A lysine on a helix of the target, a RelE/StbE family addiction module toxin from Bacillota, reaches into a cluster of acidic and aromatic side chains on the starting nanobody. Around it lie more lysines and a hydrophobic patch. All structures and binding changes here come from computation, and none was measured in the lab.

Target: MSYKITYSKAFKKHYKKLSDTEKKQTKKKLKFFIENPTHPSLRTKKIQGTNGIWESSVNMDIRILWFYENNELIFLLDIGHHDILDKY

Starting nanobody: EVQLVESGGGLVQAGGSLRLFCAASGFTGNPLVMAWLRQAPGKRREWVAYIDLFGDIYYADSVRDRFTISRDNAKNTVSLQMNSLKPEDTAIYFCAAAISPIEDQDNVEGQMDHWGQGTQVTVSS

This is the structural model for those sequences.
């Protein structure tokens, strides 16, 4: 099942600050994310103590925080380094 | 079945403006890239603008600062605002979509997976 994806202003702002290499890596992972946000290569996990926030990995350093908005739509909450959860 | 349907083409005088629209249906999610390409009579089809799912935008040099692309991920729509139109902009404009990232700007056309039937834009002097 594929999802449509929207994103927060924070996600867009932080994505734009990524290096060209990091942006390229993020776009490559996006194909897996659209097809299956729990694809093994994404190392997706549910963040305990939150109201449905999930974390997926772009690489060893870059993380995406997101949640299911409904059965067809995923909301990308934020992107950044693996310490991104300190803000949530 | 994936379908892309363009609209908004027409006849306009030089210096004028047009806004093209494209609606994609049949995707269960989002295409990674939505794009506009154009083909003038007797010429190869060339890319004009494309926008990815994260909102990164790319323009061909010939249209930079005159054209603006935007997309709505929730609706899978893309639009192209064309200002300061010139006779050289006369072409059939195609909406296209790719399910993979664009890795080679020298061959944007070849990386598109789905195509609309095109809409005519004619700019008179």
């Amino acid at each position: 099942m594929s999802y449509k994806i929207t994103y927060s202003k924070a996600f867009k702002k932080h994505y734009k600050k990524l290096s060209d290499t990091e942006k390229k890596q993020t776009k490559k992972k996006l194909k897996f994310f659209i097809e299956n946000p729990t694809h093994p290569s994404l190392r997706t996990k549910k963040i305990q103590g939150t109201n449905g926030i999930w974390e997926s990995s772009v690489n060893m350093d870059i993380r995406i925080l997101w949640f299911y908005e409904n059965n067809e739509l995923i909301f990308l909450l934020d992107i950044g380094h693996h310490d991104i959860l300190d803000k949530y | 079945e994936v379908q892309l349907v363009e609209s908004g083409g027409g006849l306009v005088q030089a210096g004028g403006s047009l806004r093209l629209f494209c609606a994609a249906s049949g995707f269960t999610g989002n295409p990674l890239v939505m794009a506009w390409l154009r083909q003038a009579p007797g010429k190869r089809r060339e890319w004009v603008a494309y926008i990815d799912l994260f909102g990164d935008i790319y323009y061909a040099d010939s249209v930079r600062d005159r054209f603006t692309i935007s997309r709505d991920n929730a609706k899978n729509t893309v639009s192209l605002q064309m200002n300061s139109l010139k006779p050289e902009d006369t072409a059939i404009y195609f909406c296209a979509a790719a399910i993979s990232p664009i890795e080679d700007q020298d061959n944007v056309e070849g990386q598109m997976d789905h195509w609309g039937q095109g809409t005519q834009v004619t700019v008179s002097s």

Numbering runs sequentially along each chain, without an antibody scheme. Each candidate is compared with the working design, the best so far.

We begin with D56S in CDR2, where the aspartate forms a salt bridge with target K27 and a hydrogen bond with target Y15. The predicted effect is unfavorable for binding, so D56 stays. No reliable pose emerges, but serine probably lacks the charge and reach for these contacts.

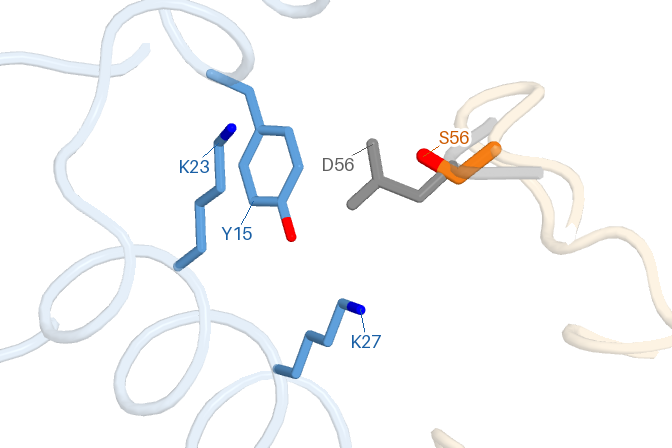
D56S near target Y15, K23 and K27, with the old side chain gray, the new one orange and target residues blue. These views use one predicted model apiece and draw its polar contacts as dashes; the discussion ignores those that don't recur across predictions.

D52I replaces another CDR2 aspartate paired with target K27. Predicted binding drops, and the edit is discarded. The pose is uncertain, though losing a negative charge beside the lysine is a plausible cause.

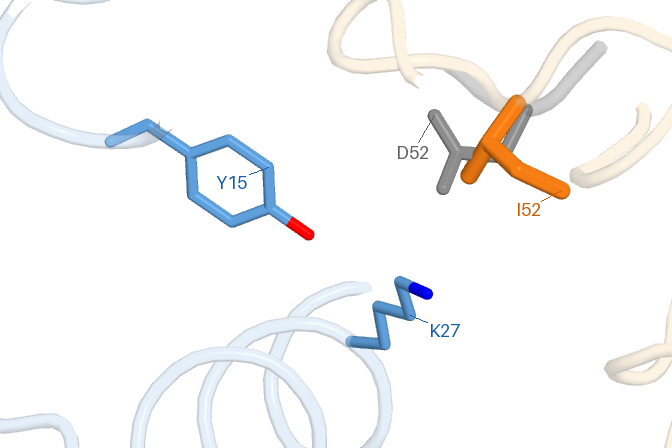
D52I near target Y15 and K27.

G29Y alters a CDR1 glycine that grazes target S2, Y3 and K4. The computed verdict is reduced binding, so glycine remains. The candidate cannot be placed with confidence; there may be too little room for a ring.

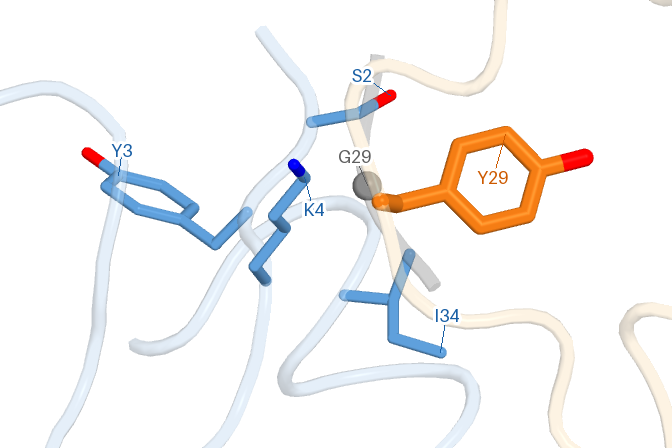
G29Y near target S2, Y3, K4 and I34.

S100Y and E103R come together in CDR3, where the serine brushes target K31 and the glutamate brushes target K24 and K28. The complex is predicted to form less readily, and neither edit is kept. With no dependable pose, tyrosine's bulk and repulsion between arginine and the lysines are both possible explanations.

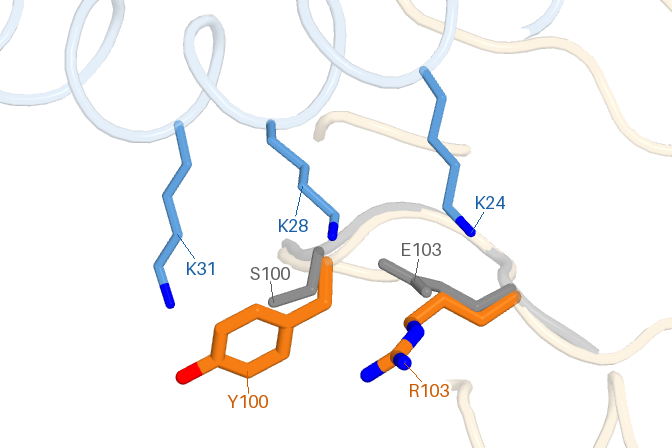
S100Y and E103R laid onto the earlier pose, near target K24, K28 and K31.

E103L changes only that glutamate beside target K24 and K28. Predicted binding stays about level, and E103 is retained. Leucine rests against target K27 and K31 in a shifted pose. Binder D56 gains a salt bridge to target K23, while binder N30 loses its hold on target K4 and I5, so gains and losses may cancel.

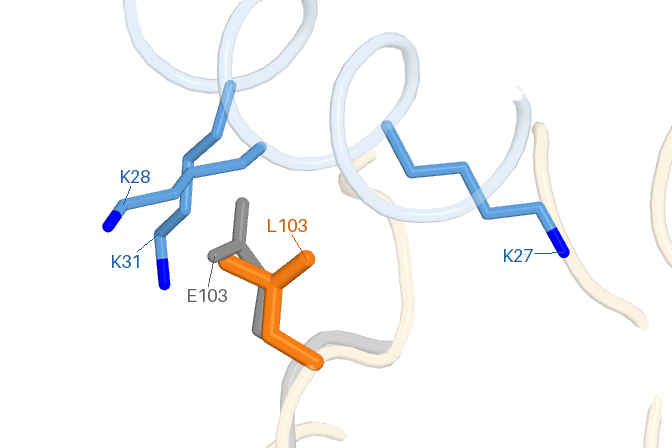
E103L near target K27, K28 and K31, with the old binder laid onto the new pose.

F54V shrinks a CDR2 residue nestled against target Y7, F11, Y15, T26, L30 and L76. The edit improves predicted binding and enters the working design. Valine still meets F11, Y15 and L30, and its backbone now hydrogen-bonds to target Y7 and K12. The backbone of binder G55 also bonds to K12. A smaller hydrophobic side chain seems to let the loop settle more closely.

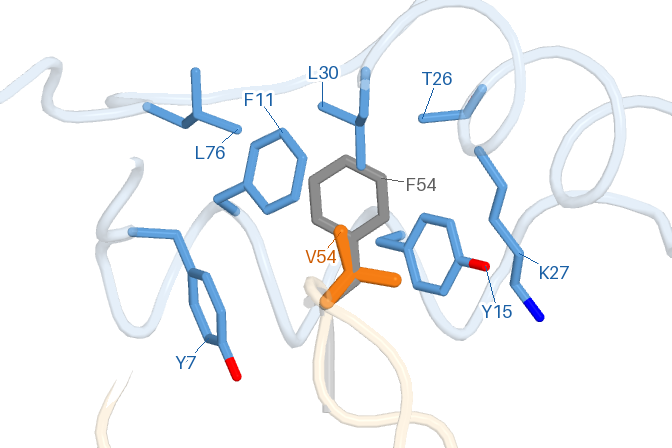
F54V among target Y7, F11, Y15, T26, L30 and L76.

F27Y and I99T alter a CDR1 residue with no lasting target contact and a CDR3 residue that skims target K31. The computed effect is roughly neutral for binding, and neither is adopted. Contacts hardly change, which likely explains the result.

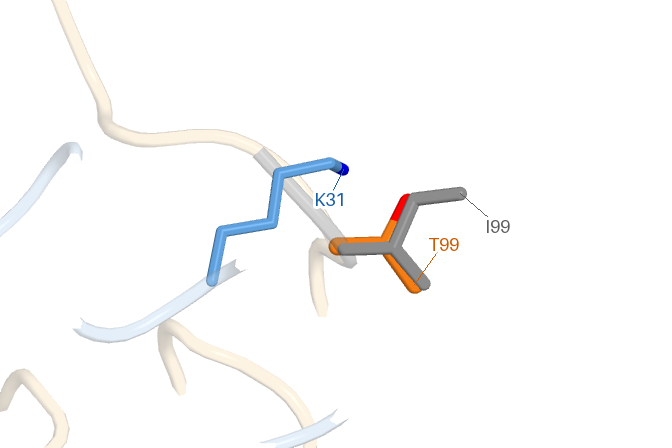
I99T beside target K31.

V54Y replaces the valine lying against target F11, Y15 and L30. Predicted binding drops sharply, so valine stays. No trustworthy pose results, but a rigid ring with a polar hydroxyl probably fits this hydrophobic patch poorly.

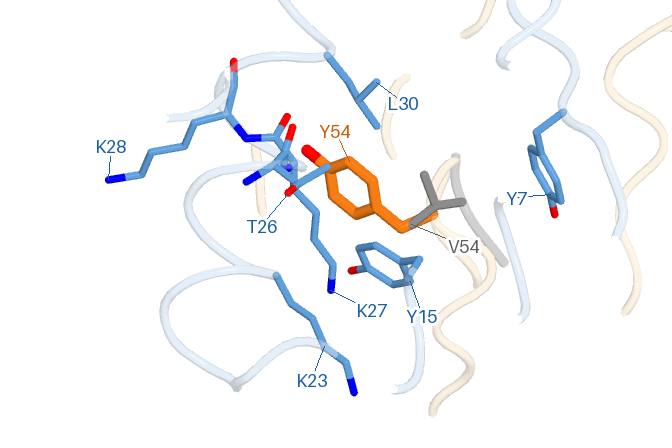
V54Y laid onto the earlier pose, near target Y7, Y15, T26 and L30.

F27Y is next paired with E103Q. Binder F27 has no steady partner, while E103 now forms a salt bridge with target K24. The modelled verdict is essentially unchanged binding, and the working design stands. The tyrosine grazes target K4, binder A74 loses its backbone hydrogen bond to that lysine, and glutamine holds no stable contact. The salt bridge apparently contributes little.

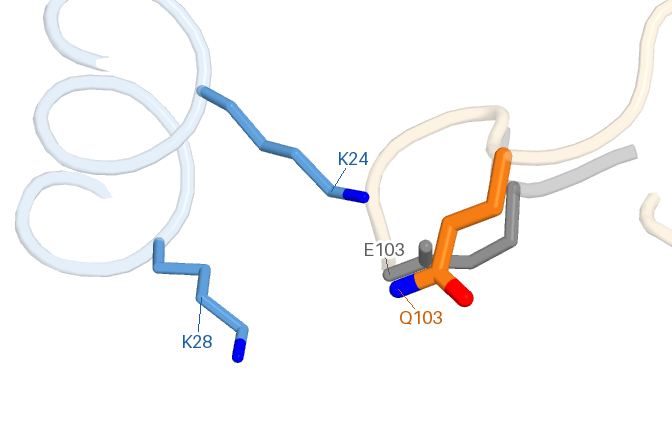
E103Q near target K24 and K28.

Another candidate combines F27Y with G55K, at the CDR2 glycine whose backbone bonds to target K12. The complex is predicted to form far less readily, and both edits are set aside. The pose is unresolved. Since F27Y appeared in neutral candidates, suspicion falls on the lysine, which may disturb a backbone shape that glycine allows.

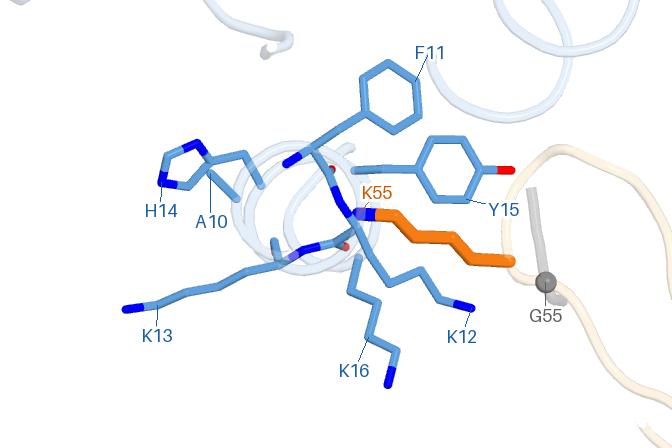
G55K laid onto the earlier pose, near target F11, K12, Y15 and K16.

I99T is now tried alone, at the isoleucine skimming target K31. Expected binding stays put, and the edit is not taken up. The threonine's backbone hydrogen-bonds to K31, seemingly for little net gain.

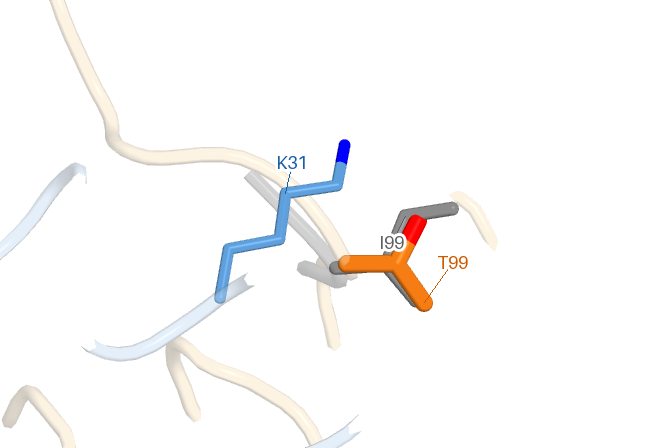
I99T beside target K31.

G55K and I99T together change the glycine bonded to target K12 and the isoleucine near target K31. The pair weakens predicted binding and is left out. T99 makes its backbone bond, but K55 only brushes target Y7 and K12, and binder V54 loses contact with target F11. As I99T alone is neutral, the lysine probably unsettles this valine-containing loop.

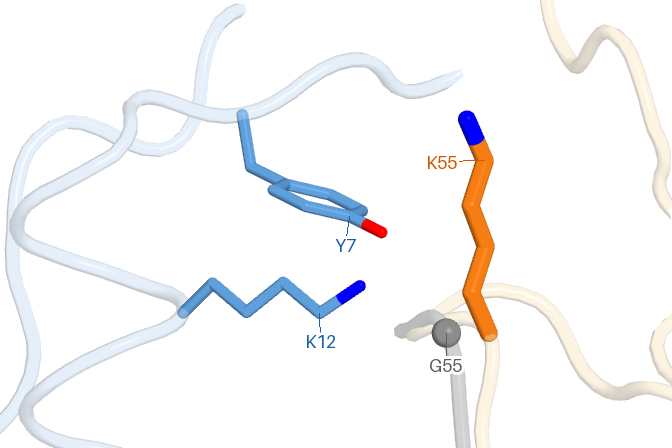
G55K near target Y7 and K12.

P31F and V54M replace a CDR1 proline with no steady target contact and the valine on target F11, Y15 and L30. The predicted effect is favorable for binding, and both join the working design. Binder F31 finds no lasting partner. Methionine keeps valine's packing partners and adds target Y7. The backbone bonds from position 54 disappear, while binder L53 gains one to Y7 and leaves target L30 and I34. A flexible side chain may fill the patch better, but the two edits' contributions cannot be separated.

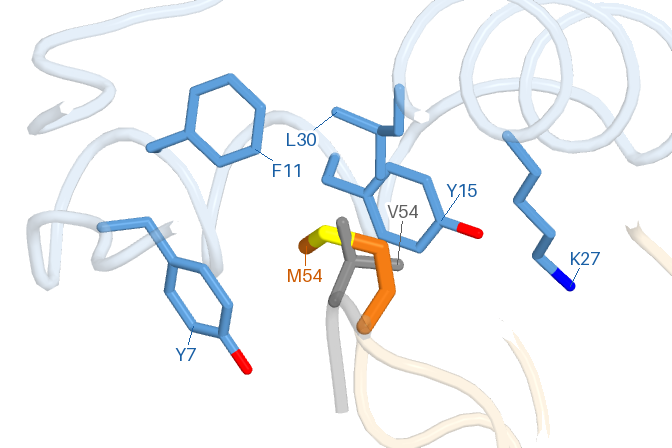
V54M among target Y7, F11, Y15, K27 and L30.

S100W replaces a CDR3 serine that now hydrogen-bonds to target K31. Computed binding falls steeply, so serine stays. Tryptophan lies against K31 without that bond, and binder L53 loses its backbone bond to target Y7. Bulk seems unwelcome here, consistent with the earlier candidate carrying S100Y.

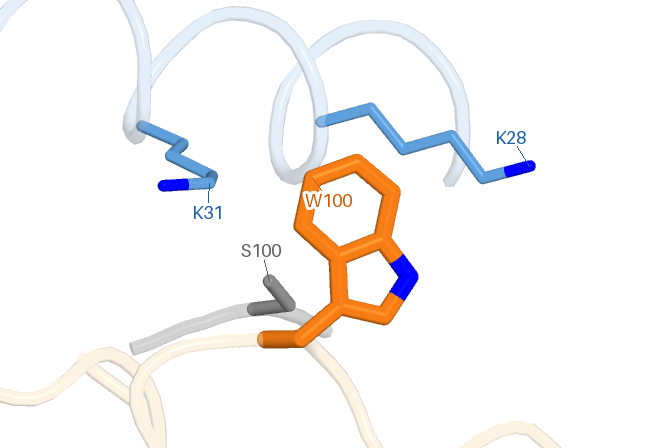
S100W near target K28 and K31.

G29R edits the CDR1 glycine lightly touching target S2, Y3, K4 and I34. The predicted verdict is greatly reduced binding, and glycine is retained. Arginine presses on S2 and I34, but binder T28 loses its hydrogen bond to the S2 backbone, and binder L53 leaves target I5. As with tyrosine, a large side chain probably crowds this edge.

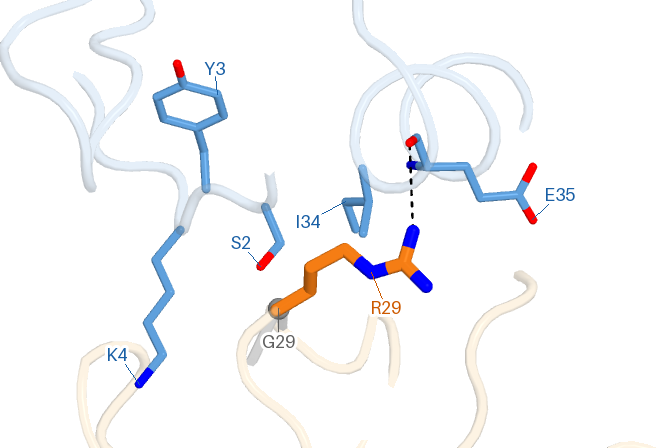
G29R near target S2, Y3, K4, I34 and E35.

G55K and I99T return on the working design carrying F31 and M54, where G55 only grazes target Y7 and I99 grazes target K31. The complex is predicted to form more readily, and both are kept. K55 brushes target Y7 and K12, and the T99 backbone bonds to K31. These contacts match the pair's earlier ones and do not explain the reversal. One possibility is that G55 no longer has a bond to K12 to lose.

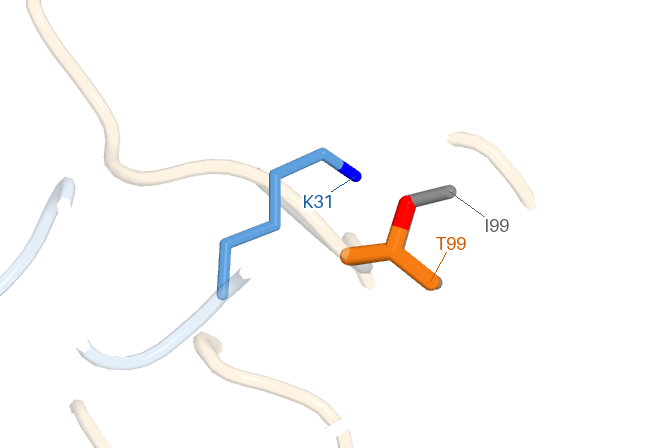
I99T beside target K31.

The best design overall carries P31F, F54M, G55K and I99T. It has a confidently modelled interface and is predicted to bind far better than the starting nanobody.

Final nanobody: EVQLVESGGGLVQAGGSLRLFCAASGFTGNFLVMAWLRQAPGKRREWVAYIDLMKDIYYADSVRDRFTISRDNAKNTVSLQMNSLKPEDTAIYFCAAATSPIEDQDNVEGQMDHWGQGTQVTVSS

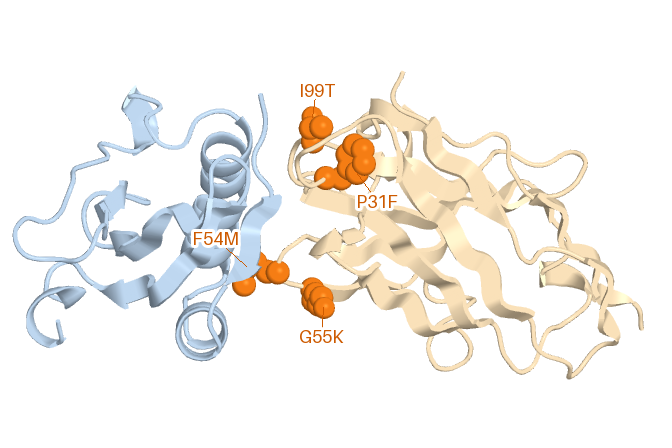
The final complex, with the target pale blue, the binder pale orange and side chains that differ from the start as orange spheres.

For this target, the predictions favor a binder anchored by CDR2. Binder D52 and D56 supply negative charge for target K27, with binder Y58 adding a hydrogen bond. Position 54 does best with a hydrophobic, nonaromatic side chain against target Y7, F11, Y15 and L30: valine, or methionine alongside P31F. Binder N30, L32, L53 and P101 extend the interface, although their alternatives are untested, while position 103 tolerates losing its charge.

The predictions argue against large side chains at binder positions 29 and 100, tyrosine at 54, and removing either D52 or D56. Lysine at 55 is favored only in the company of F31, M54 and T99, and is best avoided next to V54.